# A nanobody against a Nitrososphaerota signal-transduction protein

A phenylalanine on a surface loop marks this site on the target, a signal-transduction protein from Nitrososphaerota (possibly just one domain of it). A proline follows it, and two helical arginines lie nearby.

Target sequence: MRVGEIMLRVNNVVDAGITVREAAILMDRLDTGYLLVKSEDKLVGIFTERDAVRRVLATGLDHTRTKVADVMSFPVIGVSPDTSVEDAVVLMAMHGFRRLPVVSKEGRLEGVVTITEAARALASMQKTVEELFQHLLRVVKTDEETKKPMYD

Starting nanobody: QVQLQESGGGLVQAGDSLRLSCAASGRSLSNHAMGWFRQAPGKEREFVAASFTETYYADSVKGRFTISRNNAKNTVYLQMNSLKPEDTAVYYCVAFKPGPGTNPRYPEDIDYWGQGTQVTVSS

Folding the sequences together gives this model.
Amino acid sequence: MRVGEIMLRVNNVVDAGITVREAAILMDRLDTGYLLVKSEDKLVGIFTERDAVRRVLATGLDHTRTKVADVMSFPVIGVSPDTSVEDAVVLMAMHGFRRLPVVSKEGRLEGVVTITEAARALASMQKTVEELFQHLLRVVKTDEETKKPMYD
Amino acid sequence: QVQLQESGGGLVQAGDSLRLSCAASGRSLSNHAMGWFRQAPGKEREFVAASFTETYYADSVKGRFTISRNNAKNTVYLQMNSLKPEDTAVYYCVAFKPGPGTNPRYPEDIDYWGQGTQVTVSS
């Protein structure tokens, strides 16, 4: 199963040239703690509430004049739509991320895969394999039980 | 343990070009961004460029400098064109893990630093 099959489309995307104030207003309006930041149709960074606290509020920068591009987190760690769900989960676990942007080869943002969606996909796959395995066990047990001395 | 070794620095005239190289040793940095900082005399260290899946540049060098990377060799390059006297600095190779909360403009977010190579641009 591939990340592109389970990723979510998102609307919390902004241009790198907006101000921190504009970003904060949008985060509040969308009830989200992060924004994906684009420049020239490519994903270039992530701006988080933590970035706003650490790099704007705590440092005394003017949030009405500071651009998101100046204080955002970058580079972005992301995956392609063709990345396996298993590999995406490993990457999230390795870095402690709860989500990963999904990015085309050209750098366009395609969506976001979350740990929740990835976990659901993996659980569903495991359940399907377990169900198939139990079916195979019933067939094998039936064959073993009917392999008593030959009947005719 | 990671070690970063720069090469290619030197003395040049304004308008000239230089190419810096940085080789990493010790272990693979495939999960790391690599890049460059510089420090001019009497000034703070400043971000120059970084390469991961995309490239990033300081405004002062955009259009003049090009970063490139050979992941198989754990090597990053900085092609510096149209050099100006203001580009005179010690150039440090850097490596860091990207992700939320990391901004390479902040030296405290850098995981590994090279020893630096001097670039001097005379007018």
């Amino acid at each position: 199963m591939r990340v592109g099959e389970i990723m979510l489309r998102v609307n919390n995307v902004v241009d790198a040239g907006i101000t921190v104030r504009e970003a904060a207003i949008l985060m509040d309006r969308l009830d989200t703690g992060y924004l994906l930041v684009k420049s020239e149709d490519k994903l270039v960074g992530i701006f988080t509430e933590r970035d706003a606290v650490r790099r704007v509020l705590a440092t005394g920068l003017d949030h009405t004049r500071t651009k998101v591009a100046d204080v955002m987190s970058f580079p972005v760690i992301g995956v392609s739509p063709d990345t396996s769900v298993e590999d995406a989960v490993v990457l999230m676990a390795m870095h402690g991320f709860r989500r990963l942007p999904v990015v085309s080869k050209e750098g366009r943002l395609e969506g976001v895969v979350t740990i929740t969606e990835a976990a659901r996909a993996l659980a569903s796959m495991q359940k399907t394999v377990e169900e198939l395995f139990q079916h195979l066990l019933r067939v094998v047990k039936t064959d073993e039980e009917t392999k008593k001395p030959m009947y005719d | 343990q990671v070690q970063l070794q720069e090469s290619g620095g030197g003395l040049v005239q304004a308008g000239d070009s230089l190419r810096l190289s940085c080789a990493a040793s010790g272990r693979s940095l495939s999960n790391h961004a690599m890049g460059w900082f510089r420090q001019a005399p009497g000034k703070e260290r400043e971000f120059v460029a970084a390469s991961f899946t995309e490239t990033y540049y300081a405004d002062s060098v955009k259009g003049r400098f090009t970063i490139s990377r050979n992941n198989a060799k754990n090597t990053v390059y900085l092609q510096m064109n149209s050099l100006k006297p203001e580009d005179t600095a010690v150039y440090y190779c850097v490596a860091f893990k990207p992700g939320p909360g990391t901004n390479p403009r902040y030296p405290e977010d850098i995981d590994y630093w090279g020893q630096g190579t001097q670039v001097t641009v005379s007018s």

All structures and binding outcomes here were computed, not measured. Each trial mutated the working design, the best binder up to that point. Numbering is sequential along each chain, with no antibody scheme.

## The Phe74–Pro75 loop and its neighbours

The first trial, N103M, replaced a CDR3 asparagine that packed on the target's Arg55 and Phe74 and hydrogen-bonded to the Met72 backbone. Predicted binding fell far behind that of the starting design. No reliable pose emerged, perhaps because methionine is longer and lacks the amide for that bond.

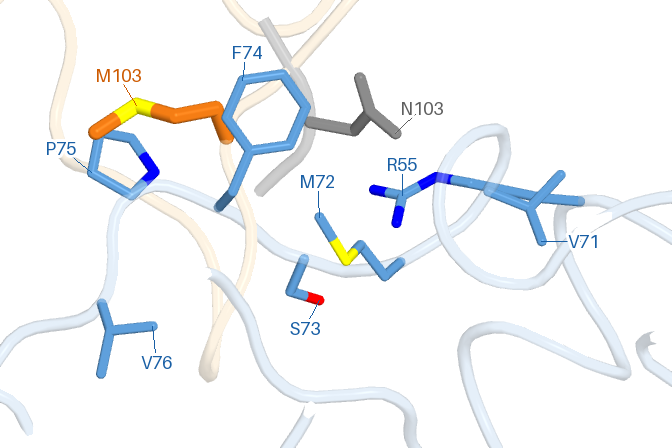
N103M laid onto the earlier pose near Arg55, Met72 and Phe74, with the old side chain gray, the new one orange and target residues blue. Each close-up shows one of several predicted models, with close polar atoms joined by dashes; only those that persist from model to model count as bonds in the text.

A33V altered a CDR1 alanine that only grazed the target's Pro75. Predicted binding increased, and the mutation was kept. Valine now packed on Pro75, probably filling a small gap, while the binder's Lys97 reached the target's His95.

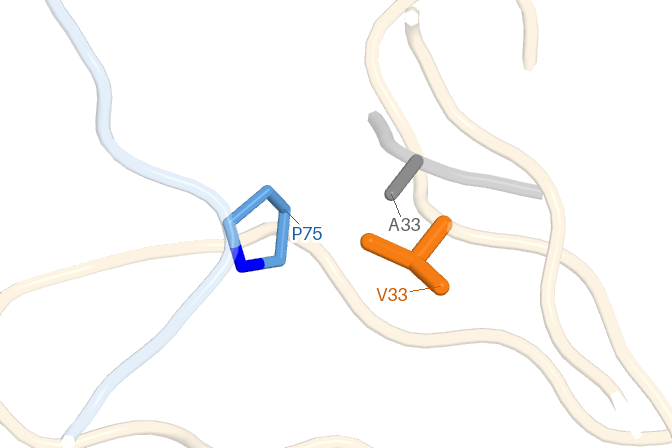
A33V beside the target's Pro75.

P98V changed a CDR3 proline resting on the target's Pro75 and Ile77. Modelled affinity was much higher, so this joined the working design. Valine kept both contacts and added a backbone hydrogen bond to His95, plausibly through the NH group that proline lacks. The binder's Lys97 also gained contact with the target's Met94.

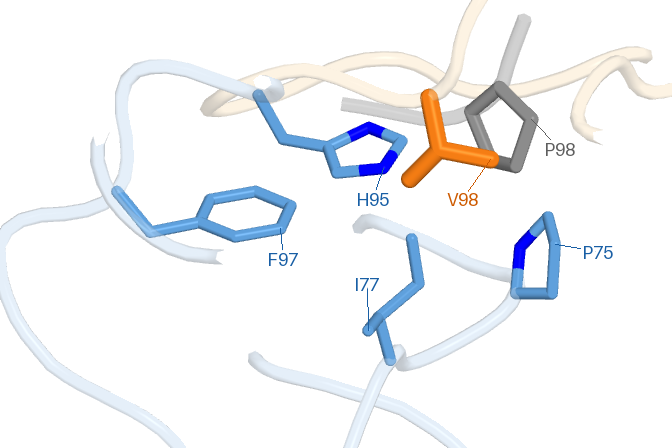
P98V among the target's Pro75, Ile77, His95 and Phe97.

N103S and P104I together replaced two residues lying against the target's Phe74. The pair was a large predicted step backward. Serine kept the Met72 bond but lost the packing on Arg55 and Phe74, while isoleucine touched Phe74 and Pro75. Lost packing or a looser CDR3 could be responsible.

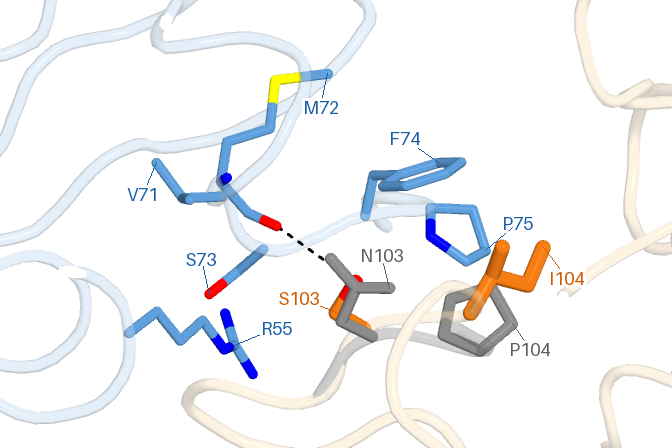
N103S and P104I near the target's Arg55, Met72, Phe74 and Pro75.

V33A and K97V removed the valine on the target's Pro75 and the lysine that touched Met94 and His95 and bonded to the Met94 backbone. Affinity was estimated to be far below the working design's. Neither replacement held a firm contact. The reversion at 33 probably contributed, given the earlier gain from valine, but its share is unknown.

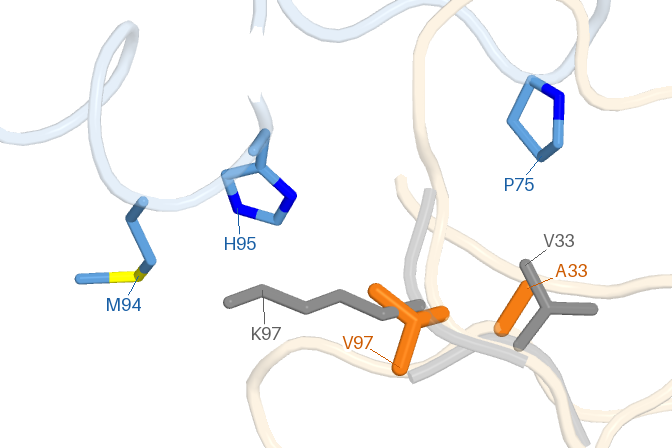
V33A and K97V with the target's Pro75, Met94 and His95.

## The charged helix and the Phe97 edge

G101K added a side chain to a glycine whose backbone bonded to the target's Arg54 and Arg55. Predicted affinity was severely compromised. Those bonds survived, but lysine lay against Arg50, suggesting repulsion between like charges.

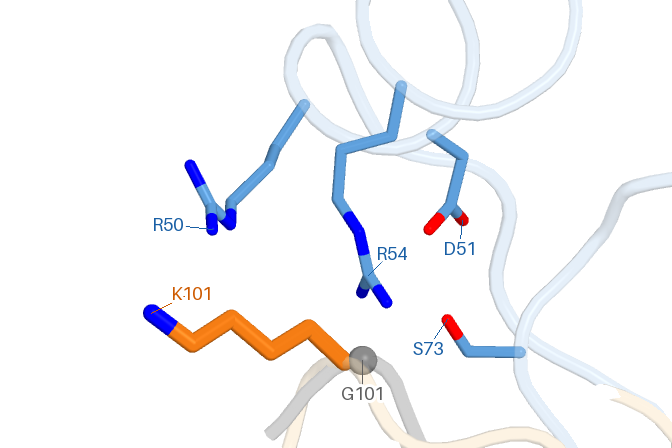
G101K near the target's Arg50, Asp51 and Arg54.

P100V and P104L replaced prolines packed on the target's Gly96 and Phe97, and on Phe74, respectively. Computed binding trailed the working design's badly. Val100 lost Gly96, and Leu104 reached Pro75 as the binder's Val98 left it. The same exchange had accompanied Ile104, so bulk here may displace Val98, though neither mutation at 104 was tried alone.

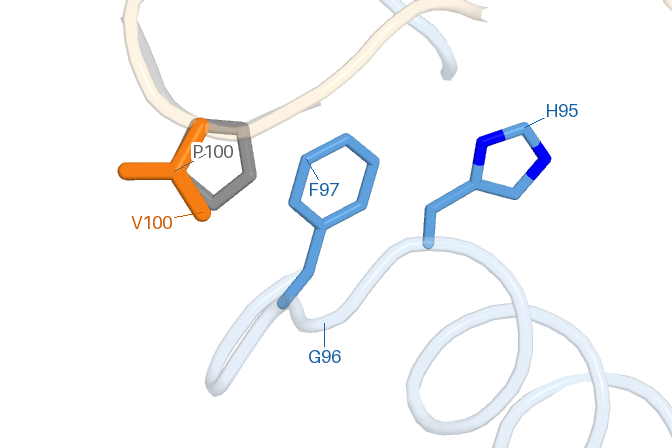
P100V beside the target's His95, Gly96 and Phe97.

Y106D changed a tyrosine that leaned on the target's Arg55. Predicted binding hardly changed, and tyrosine stayed. Aspartate formed salt bridges with Arg54 and Arg55, which may simply have offset the lost packing.

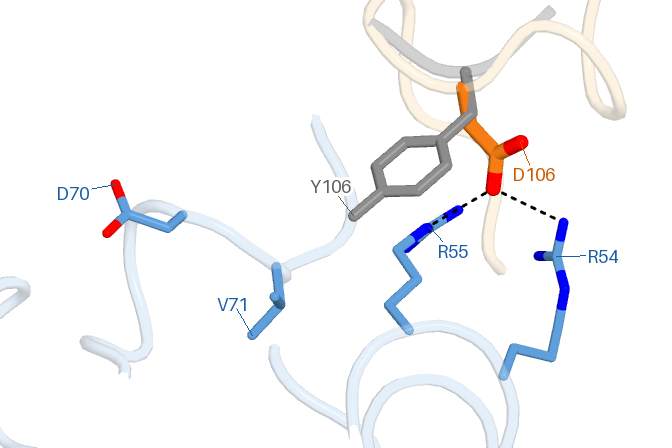
Y106D near the target's Arg54 and Arg55.

D109K reversed the charge of an aspartate salt-bridged to those same arginines. Modelled affinity was much lower. Lysine found no stable partner, and the binder's Gly101 lost its bond to Arg54. The aspartate probably helped hold CDR3 against this positive patch.

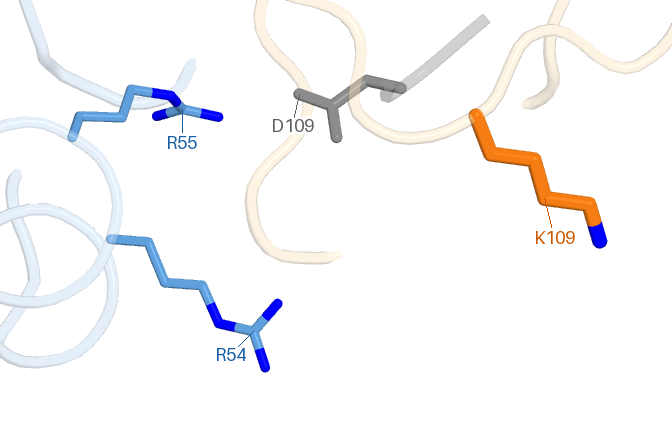
D109K with the target's Arg54 and Arg55.

K97L and G101S changed the lysine on the target's Met94 and His95 and the glycine bonded to Arg54 and Arg55. Together they were a predicted improvement, and both were carried forward. Leucine kept only His95. Serine retained the backbone bonds, packed on Arg50 and hydrogen-bonded to Asp51 and Arg54, while the binder's Val98 gained the target's Phe97. A small hydroxyl seems suited to these charged surroundings, but neither mutation can be credited alone.

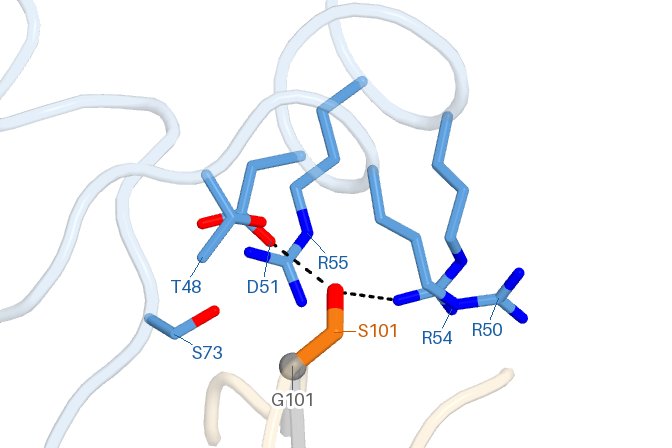
G101S among the target's Arg50, Asp51, Arg54 and Arg55.

## From Pro75 to His95

V33W enlarged the valine packed on the target's Pro75. Affinity was estimated to be far lower. Tryptophan touched both Phe74 and Pro75, but the binder's Val98 lost the target's Phe97. The large ring may have shifted its neighbours, so that extra contact meant a poorer fit.

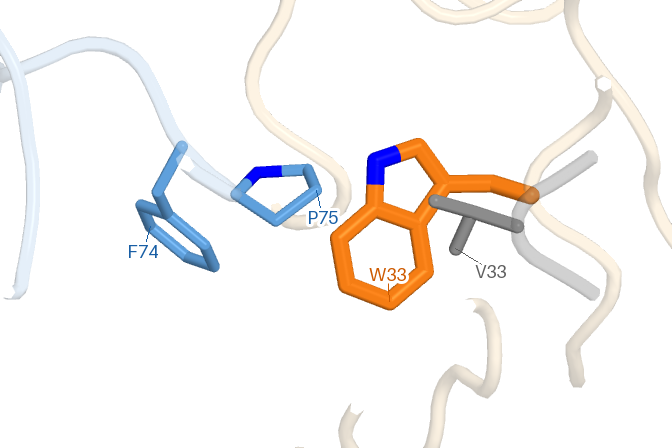
V33W against the target's Phe74 and Pro75.

G99L and N103K replaced a glycine that brushed the target's His95 and Phe97 and the asparagine bonded to Met72. Predicted affinity was badly compromised. With no dependable pose, the cause is uncertain: leucine might crowd the loop, or lysine might repel Arg55.

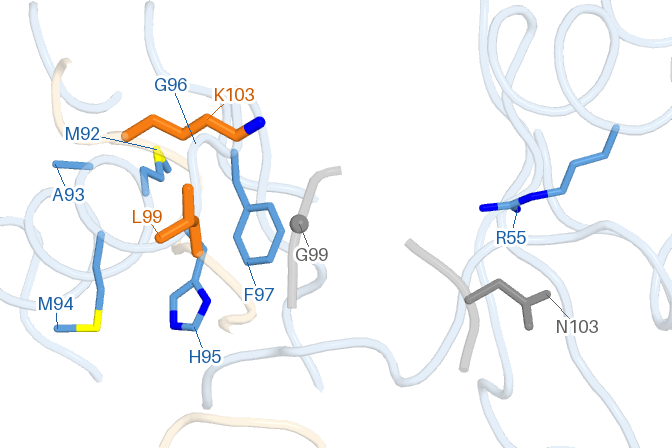
G99L and N103K laid onto the earlier pose near the target's Arg55, His95 and Phe97.

L97I and D109Y changed the leucine on the target's His95 and the aspartate paired with Arg54 and Arg55. Modelled binding trailed that of the working design. Isoleucine kept His95, and tyrosine packed on and hydrogen-bonded to Arg55, but the salt bridges vanished and the binder's Ser101 lost several contacts. The missing charge is a plausible, though unisolated, cause.

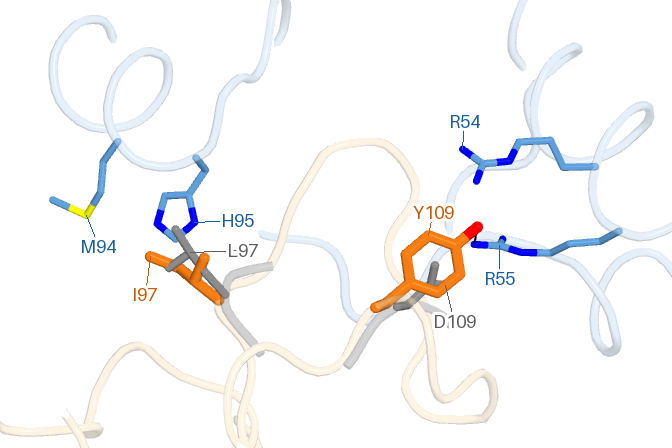
L97I and D109Y with the target's Arg54, Arg55 and His95.

E54P and L97E replaced a CDR2 glutamate salt-bridged to the target's Lys42 and the leucine on His95. Predicted binding decreased. Proline made no lasting contact, the new glutamate only skimmed Met94 and His95, and the binder's Val98 lost its backbone bond. Either mutation could have contributed.

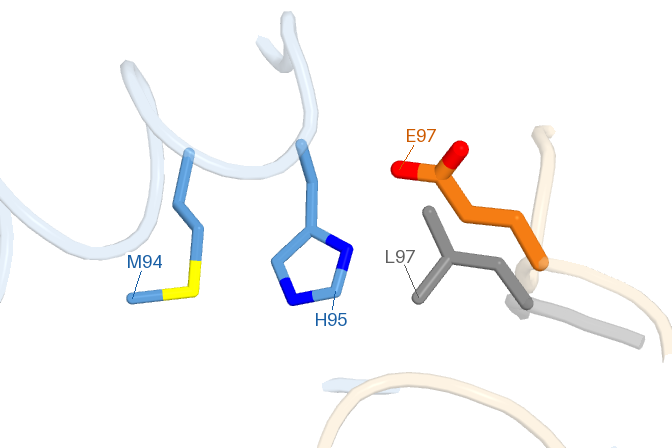
L97E near the target's Met94 and His95.

## Around Arg55 and the hydrophobic patch

Y106W swapped the tyrosine on the target's Arg55 for a larger ring. Computed affinity was similar, and the mutation was not adopted. Tryptophan packed on Arg55 and also Thr59, suggesting spare room but little to gain.

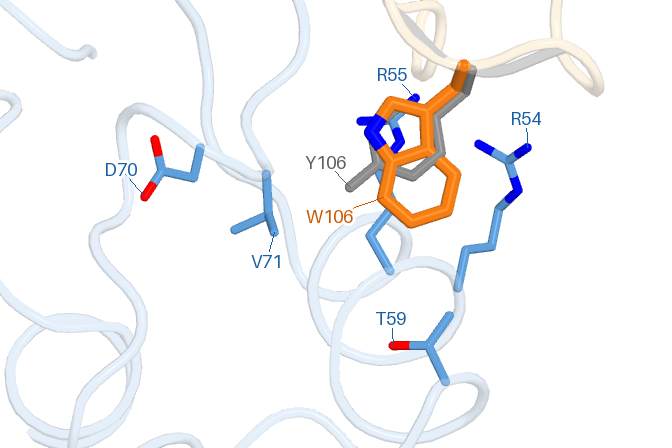
Y106W beside the target's Arg55 and Thr59.

S101T added a methyl group to the serine touching the target's Arg50, Asp51, Arg54 and Arg55. It was neither a predicted gain nor a loss, and serine stayed. Threonine gave up the Asp51 bond and added a backbone bond to Ser73, so the Asp51 bond appears replaceable.

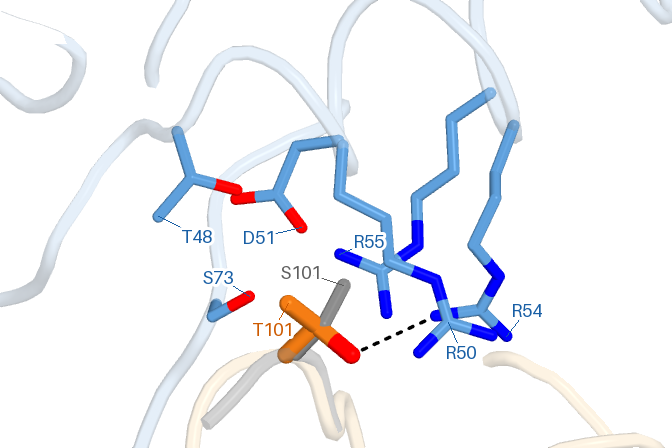
S101T among the target's Arg50, Asp51, Arg54, Arg55 and Ser73.

V98I and R105W changed the valine on the target's Pro75, Ile77, His95 and Phe97 and an arginine packed on Phe74. Affinity was estimated to be close to the working design's, and neither was kept. Isoleucine reproduced valine's contacts, while tryptophan kept Phe74 and added Asp70. Both seem tolerated, although opposing effects could have cancelled.

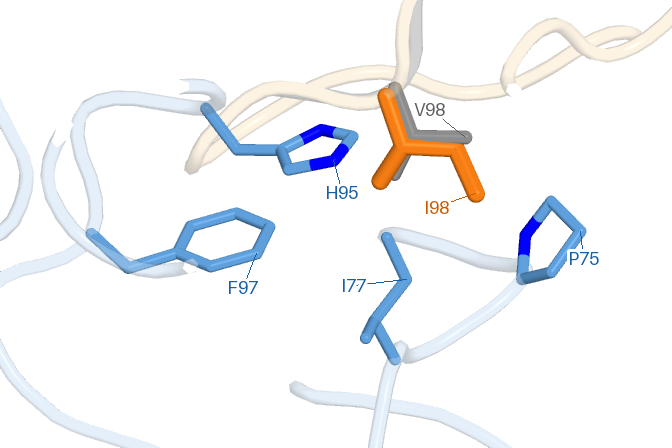
V98I among the target's Pro75, Ile77, His95 and Phe97.

## What this target wants from a binder

The best design carried A33V, K97L, P98V and G101S, and was predicted to bind far better than the start, with a confidently modelled interface.

Final nanobody: QVQLQESGGGLVQAGDSLRLSCAASGRSLSNHVMGWFRQAPGKEREFVAASFTETYYADSVKGRFTISRNNAKNTVYLQMNSLKPEDTAVYYCVAFLVGPSTNPRYPEDIDYWGQGTQVTVSS

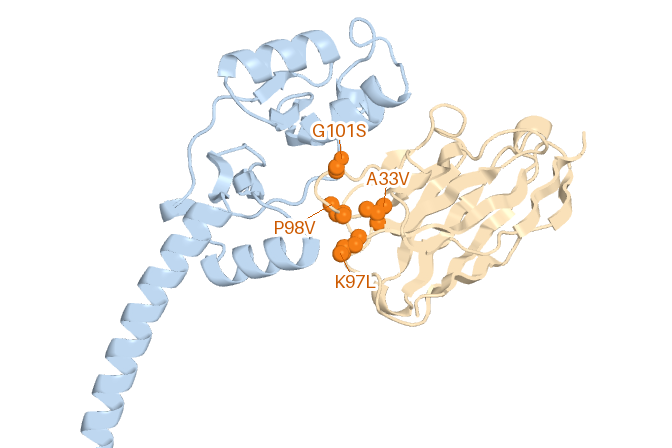
The final complex, target pale blue and binder pale orange, with side chains that differ from the start as orange spheres.

The predictions favor modest hydrophobic side chains around the target's Pro75: valine at binder position 33, and valine or perhaps isoleucine at 98, with its backbone free to bond to His95. Leucine at 97 also rested on His95. Along the target's Phe74, the binder's Thr102 supplied a backbone bond, and every variant replacing Asn103 or Pro104 fared much worse, though mostly in pairs.

Facing the target's arginines, the predictions favor aspartate at binder position 109 and a small, uncharged residue such as serine or threonine at 101. Position 106 accepted either an aromatic ring or an acid. They disfavor lysine at 101 or 109, tryptophan at 33 and methionine at 103, and, more tentatively, replacing the binder's Gly99, Pro100 or Glu54.